Nanobody substitutions against a DUF2383 domain-containing protein

A tyrosine stood out on the helical face of the target, a DUF2383 domain-containing protein from Criblamydia sequanensis, in a site that mixed nonpolar side chains with several acidic ones. All structures and outcomes here were predicted by computation, and none was checked by experiment.

Target sequence: MISGKETLHQALDYEISVLRELLASFFEEERALLEQNKNACGSILENRLELMKHLETCHPAVMKLTLKFAKDRKISLPKIRQISYSDSFKLLKSCLIENDVELLTQCTQIEAIIDTIVAKSDRIGQLIKNRVSLPTPPVLKPIPQEKTLPKTRVSVIGLDEKEE

Starting nanobody, numbered sequentially along the chain: QVQLQESGGGLVQPGGSLRLSCAASGSLDGVKSIGWYRQDPGKGRELVALIISEGLTIYAGSVKGRFTISRDNAKNTVYLEMSSLKPEDTAVYYCNAWKRLGGGRSKMFWGQGTQVTVSS

Co-folded model of the target and the binder:
Amino acid sequence: MISGKETLHQALDYEISVLRELLASFFEEERALLEQNKNACGSILENRLELMKHLETCHPAVMKLTLKFAKDRKISLPKIRQISYSDSFKLLKSCLIENDVELLTQCTQIEAIIDTIVAKSDRIGQLIKNRVSLPTPPVLKPIPQEKTLPKTRVSVIGLDEKEE
Amino acid sequence: QVQLQESGGGLVQPGGSLRLSCAASGSLDGVKSIGWYRQDPGKGRELVALIISEGLTIYAGSVKGRFTISRDNAKNTVYLEMSSLKPEDTAVYYCNAWKRLGGGRSKMFWGQGTQVTVSS
Repeated sequence: MISGKETLHQALDYEISVLRELLASFFEEERALLEQNKNACGSILENRLELMKHLETCHPAVMKLTLKFAKDRKISLPKIRQISYSDSFKLLKSCLIENDVELLTQCTQIEAIIDTIVAKSDRIGQLIKNRVSLPTPPVLKPIPQEKTLPKTRVSVIGLDEKEE
Repeated sequence: QVQLQESGGGLVQPGGSLRLSCAASGSLDGVKSIGWYRQDPGKGRELVALIISEGLTIYAGSVKGRFTISRDNAKNTVYLEMSSLKPEDTAVYYCNAWKRLGGGRSKMFWGQGTQVTVSS
């Protein structure tokens, strides 16, 4: 039998795995840009889009488990009609106590991965700006410097999205 | 290292039901999830359903309430039970395993796909 805390731990471990692959795609893109290997960038960006779709599908489970965790501990949470991806982990952290060592560690890992993705995205944006002669077709609009994570809306099966 | 074999696709009328099976074999240590994706011609693959643990399943909104994913650990087989099928469910359905390889790296493994056609 798996407790609600253990289920949340498993969901976060899975999401960390997806985030690590997402981070790797930014390192691969940076390397490709530095080596002027424009043939590699297309497949890197396609892989990144699949990882982003995967994250969007699995993150709502983490949010559901976070809400249940807070309810079980009788913690009042703000309304979550609209919460950024990053803020969702701050919300979880607000429900934790010092004895929640594994969950606290996972939240710290996620924050570090997100910070590194943002930094790498900014670096890639600078590399692209310095290489004006490398056009990106409009259909493939991967704009890495604009793909920071914090503004992703949370969609959970059974939760209403903010009006579009 | 992970081999996935789908079966159970076919032609079915709207409103009908099908059960897809995915037999997993090979090196299964480190598998983080097994699930189903589907693909229309000329489009990318779309996640349909995912099972991470016995108590954690995830469904795309378009199939929630109609599809059920389940796992038989003794047979290393994952099932997708599809009901109330619609023409828009027509696609090639792929089994997928997401496996950790070590050193912080992971990889998706794919089956060959099975065609599901919903047509009158």

That tyrosine, Y14, lay against binder K32 and S33 in CDR1, L50 and I52 in CDR2, and W98 in CDR3. Each step made substitutions in the template, meaning the best nanobody so far, and was judged against it.

Step 1 combined S33→T in CDR1 with Y59→R in CDR2, and predicted affinity was essentially unchanged. S33 had hydrogen-bonded to target Y14, while Y59 had no lasting contact. The variant could not be placed reliably, and the starting design remained the template.

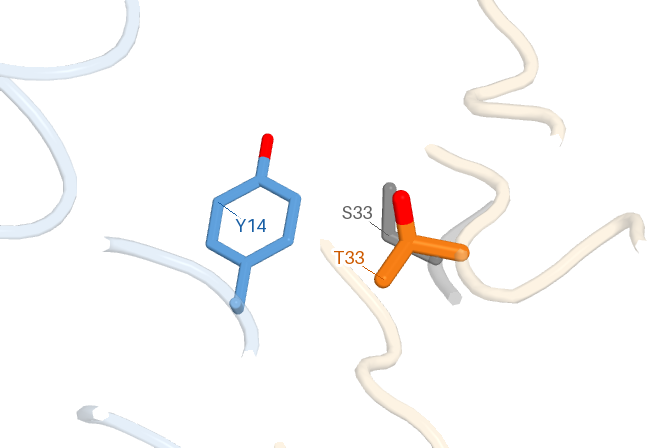
S33→T beside target Y14, with the old side chain gray, the new one orange and target residues blue. These views use one predicted model apiece and draw its polar contacts as dashes; the text counts only contacts that most of the models share.

Step 2 made K32→L and I34→M in CDR1, and predicted affinity rose. Position 32 gave up a salt bridge to target D13 but stayed against Y14, whose ring may suit a nonpolar leucine. Position 34 made no steady contact either way. Binder L56 gained packing with target T7, and binder R105 with E21 and A24, while binder S33 lost its hydrogen bond and I58 left target T57. Both substitutions were kept, though neither could be credited alone.

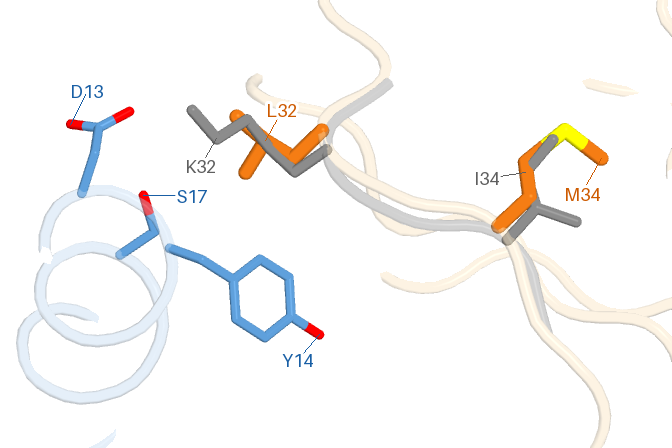
K32→L and I34→M with target D13, Y14 and S17.

In step 3, R100→D in CDR3 raised predicted affinity sharply. In the template, the arginine had formed a salt bridge with target D13 and a hydrogen bond with S17. The aspartate had no steady partner, but binder S33 regained its hydrogen bond to target Y14. These contacts hardly explained so large a gain; perhaps the loops settled better without the arginine. D100 was carried forward.

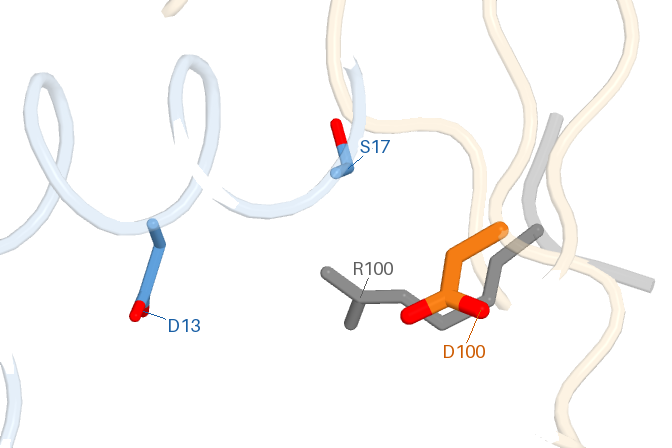
R100→D with target D13 and S17.

Step 4 tried S53→L in CDR2, and predicted affinity fell steeply. The serine had hydrogen-bonded to target Q10, which a leucine side chain cannot do. No dependable structure emerged, so the lost bond and added bulk were only plausible causes. The template stood.

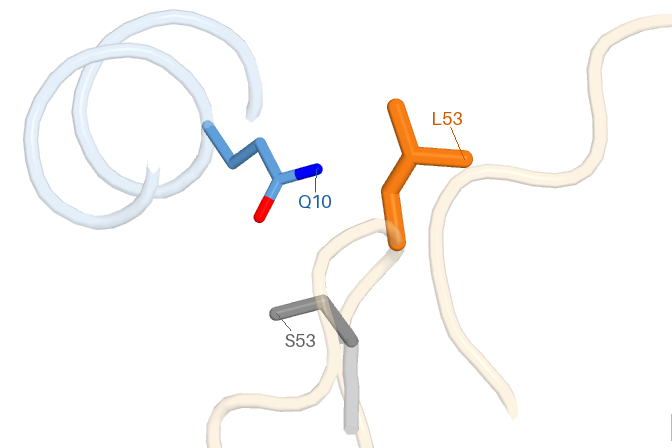
S53→L near target Q10, with the variant laid onto the earlier pose.

Step 5, L50→F with S53→F in CDR2, was expected to give a much weaker binder. F50 still lay against target Y14, and F53 replaced the hydrogen bond to Q10 with packing. Binder L56 lost target T7. Binder K64 moved clear of the target's like-charged K64, but any relief was apparently too small, and the pair was dropped.

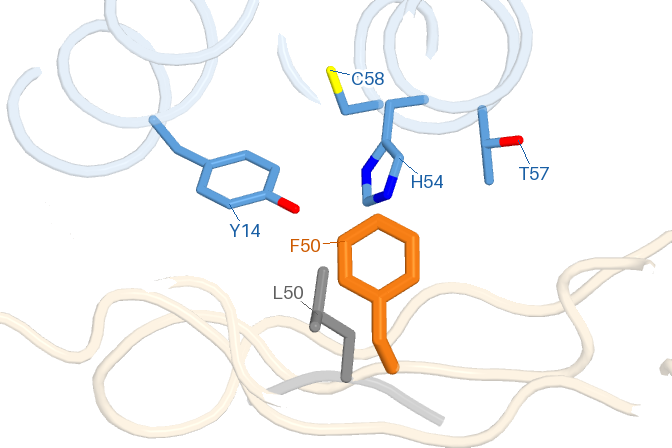
L50→F among target Y14, H54, T57 and C58.

With S53→A and the CDR3 substitution R105→Y in step 6, predicted affinity fell far below the template's. R105 had formed salt bridges with target E21 and E28 and rested on A24. The new arrangement was uncertain, but tyrosine lacks the charge for those bridges, and alanine has no hydroxyl to offer target Q10.

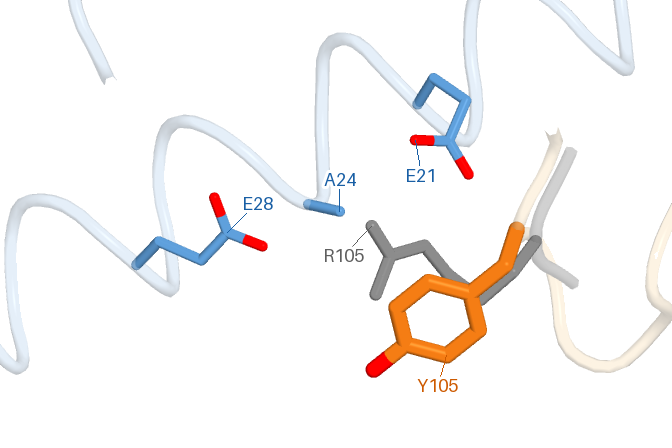
R105→Y near target E21, A24 and E28, superimposed on the earlier pose.

Step 7 introduced S33→F and, in CDR2, L56→F, with a large fall in predicted affinity. S33 had bonded to target Y14, and L56 had fitted against T7 and A11. The rings may have been too bulky, although no trustworthy placement was found to show it. Neither was kept.

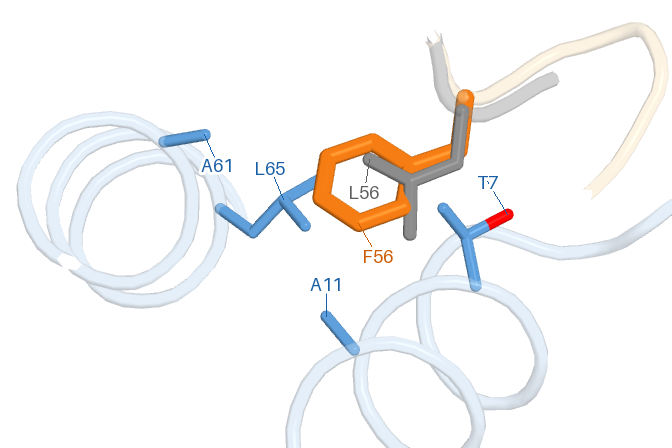
L56→F with target T7, A11, A61 and L65.

Step 8 paired S33→D with S53→N and was predicted to bind far more weakly than the template. The serines had hydrogen-bonded to target Y14 and Q10, respectively. The variant's contacts were unresolved, but polarity alone seemed insufficient at one or both positions.

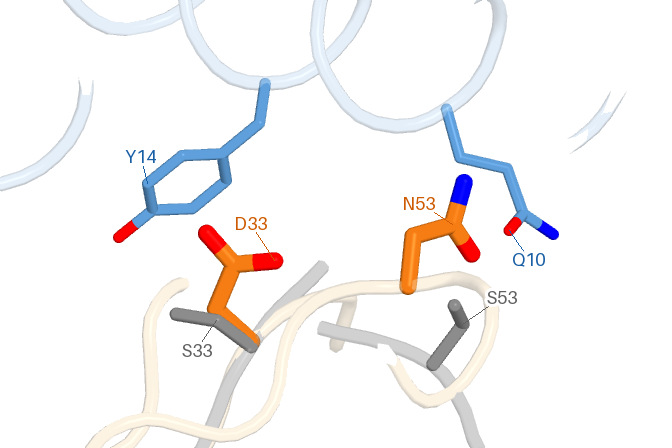
S33→D and S53→N near target Q10 and Y14, laid onto the earlier pose.

In step 9, W98→I sent predicted affinity down sharply. This CDR3 tryptophan had spanned target Y14, S17, V18, E21 and L51 and hydrogen-bonded to S17. Isoleucine offers neither the broad ring nor its NH, which probably explained the loss, though the variant had no reliable position on the target. W98 stayed.

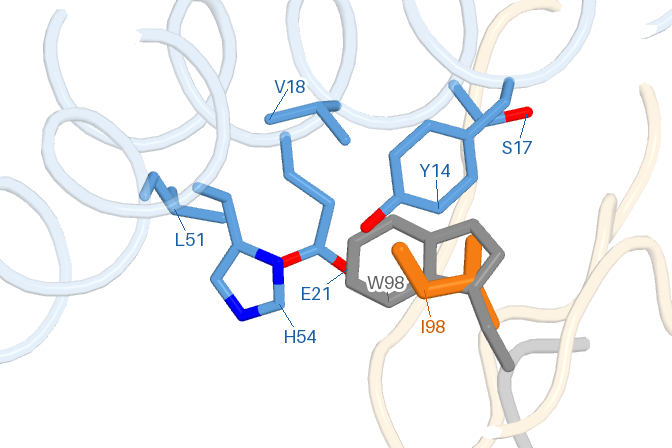
W98→I amid target Y14, S17, V18, E21, L51 and H54.

Step 10 made L32→A and S53→A, and a much weaker binder was expected. The alanines removed most of the side chain that had met target Y14 and the hydroxyl available to Q10. Either loss could have mattered, and the new geometry was uncertain. The template was unchanged.

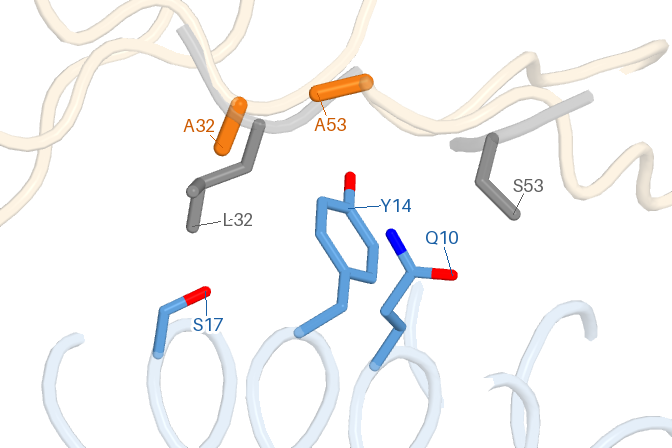
L32→A and S53→A with target Q10, Y14 and S17.

After L56→M in step 11, predicted affinity fell. Methionine kept the contact with target A11 but exchanged T7 for A61, and binder S33 lost its hydrogen bond to target Y14. Branched leucine may have fitted this spot better than a longer, more flexible chain, and it was retained.

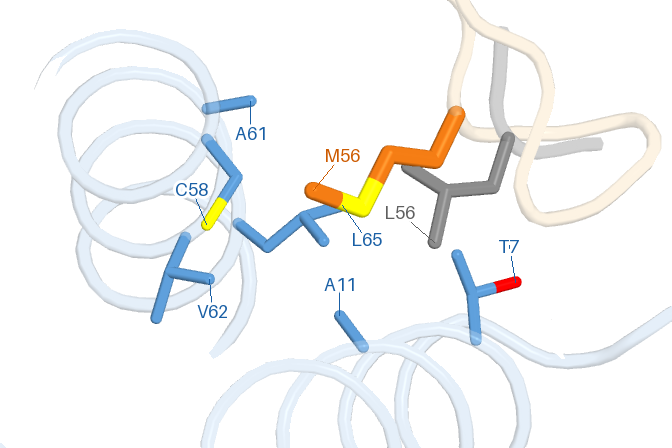
L56→M with nearby target residues, including T7, A11 and A61.

Step 12 combined I52→S with R105→Y, and predicted affinity dropped heavily. I52 had supplied nonpolar packing against target Y14, and R105 a positive charge for E21 and E28. Both properties were removed together, and the complex could not be modelled with confidence. The variant was set aside.

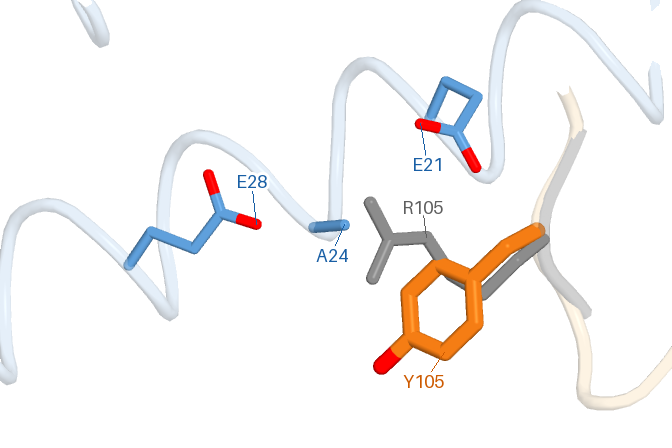
R105→Y beside target E21, A24 and E28, with the variant placed on the earlier pose.

Step 13, W98→I with S106→A in CDR3, was expected to be a far weaker binder than the template. No clear binding mode emerged. S106 had met target E21 through a backbone hydrogen bond, which alanine might preserve, while W98→I had already caused a large fall by itself.

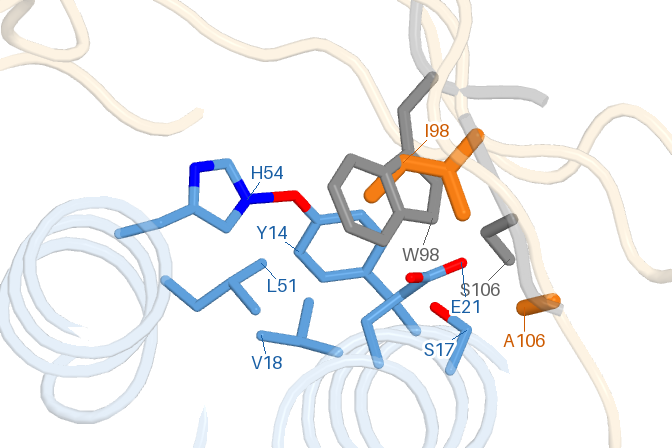
W98→I and S106→A with target residues including Y14, S17 and E21.

In step 14, W98→I came with G104→Q, also in CDR3, and predicted affinity again fell steeply. G104 had only grazed target R20 and E21. The glutamine's contacts could not be established, and it did not make up for the missing tryptophan. The template held.

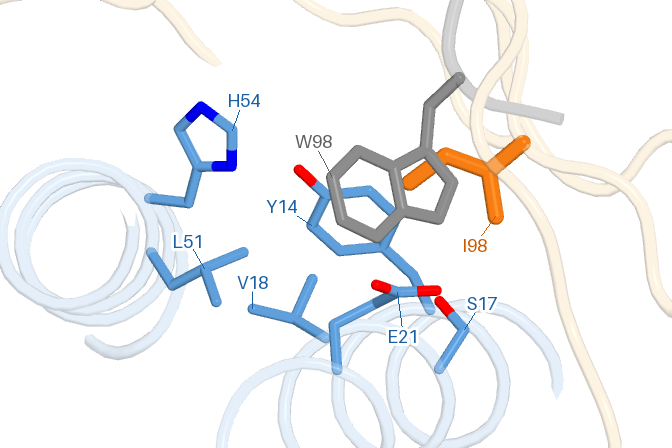
W98→I facing target Y14, S17, V18, E21, L51 and H54.

Step 15 combined S33→G with M108→R in CDR3, and the result was expected to be a stronger binder. M108 had no steady contact in the template, whereas arginine formed a salt bridge with target E50. Glycine gave up the hydrogen bond to target Y14 and only brushed it. Binder I52 gained packing with target Q10, and binder S106 gained a hydrogen bond to S17 and packing with E21. The new charge pair, extra room at position 33, or both may have helped. This variant became the template.

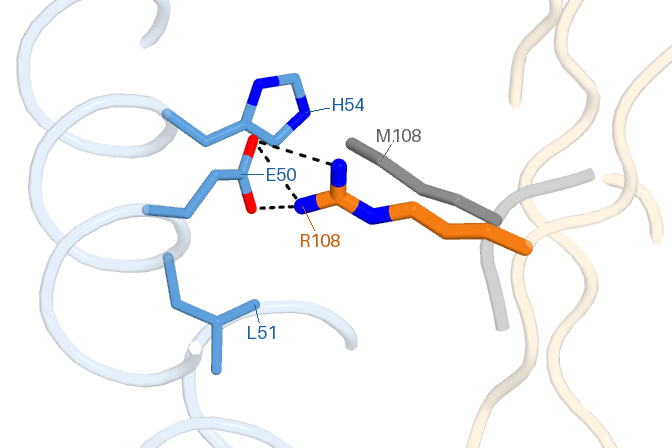
M108→R with target E50, L51 and H54.

Step 16 tested S53→P, and predicted affinity fell by a wide margin. Proline scarcely reached target Q10, and the hydrogen bond disappeared. Binder L56 lost target A11, W98 its bond to target S17, and R105 its bridge to target E21, suggesting that the rigid residue shifted the whole fit. New contacts from binder Y37 to target H54 and binder E54 to target Q10 did not compensate. S53 stayed.

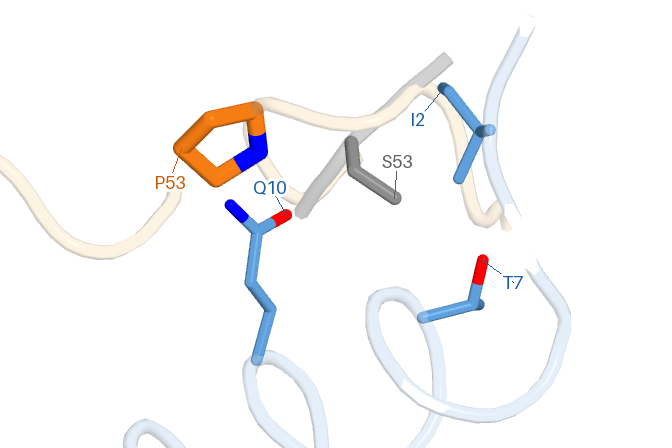
S53→P with target I2, T7 and Q10.

With I52→F and G55→T in CDR2, step 17 was predicted to bind much more weakly. I52 had nestled against target Q10 and Y14, and G55 had lightly touched T7. Larger residues may have crowded the site or strained the loop, but the structure was too uncertain to tell. Neither was adopted.

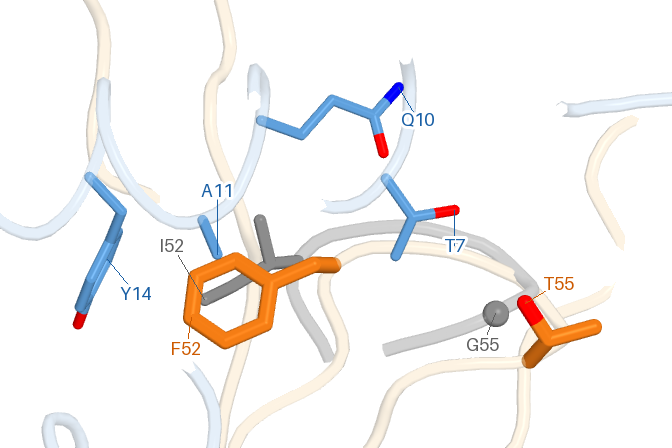
I52→F and G55→T with target T7, Q10, A11 and Y14.

Step 18 made I52→W and R108→Y, and predicted affinity fell greatly. The nanobody took a different position: W52 lay on target R20 and I113 instead of Q10 and Y14, while Y108 lay on target T105 and Q106 and hydrogen-bonded to Q109. Added bulk and the lost bridge to target E50 may have disfavored the earlier fit.

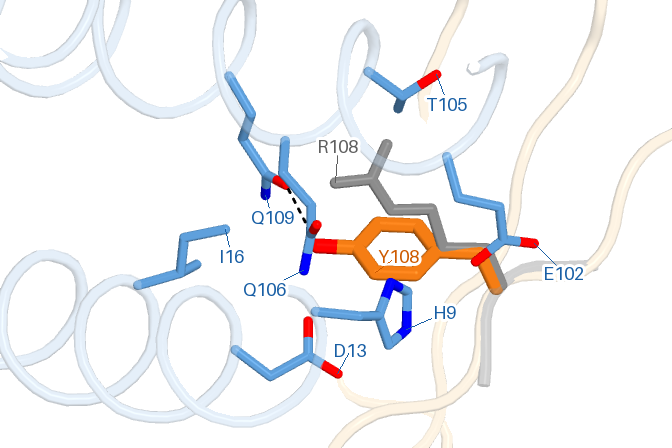
R108→Y near target T105, Q106 and Q109, with the old binder laid onto the new pose.

The best design overall came from step 15 and carried K32→L, S33→G, I34→M, R100→D and M108→R. Its interface was modelled with confidence, and it was expected to be a far stronger binder than the start.

Final sequence: QVQLQESGGGLVQPGGSLRLSCAASGSLDGVLGMGWYRQDPGKGRELVALIISEGLTIYAGSVKGRFTISRDNAKNTVYLEMSSLKPEDTAVYYCNAWKDLGGGRSKRFWGQGTQVTVSS

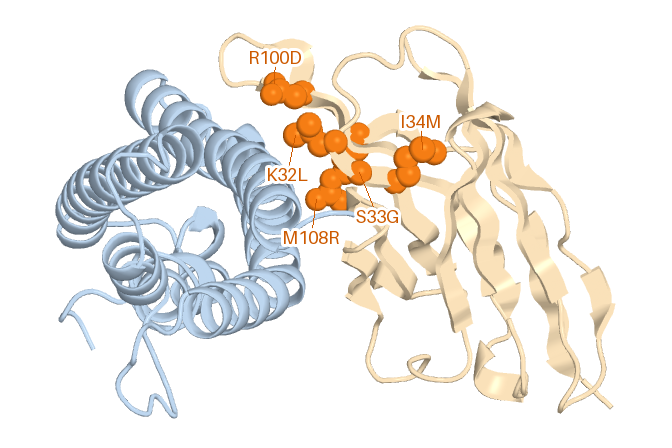
The whole final complex, with the target pale blue, the binder pale orange and side chains that differ from the start as orange spheres.

The predictions favored a nonpolar surround for target Y14, built from binder L32, L50, I52 and a broad tryptophan at 98 that also bonded to target S17. They favored a small hydrogen-bonding serine at 53 for target Q10 and leucine at 56 for T7 and A11, while binder L47 and I58 covered target T57, C58 and A61. Arginines at 105 and 108 matched target E21, E28 and E50, although neither was tested alone. Salt bridges to target D13 appeared dispensable, and aspartate was preferred to arginine at binder position 100. The predictions argued against replacing S53 or shrinking W98 and, on the less direct evidence of paired substitutions, against aromatic residues at binder positions 33, 50, 52, 56, 105 and 108.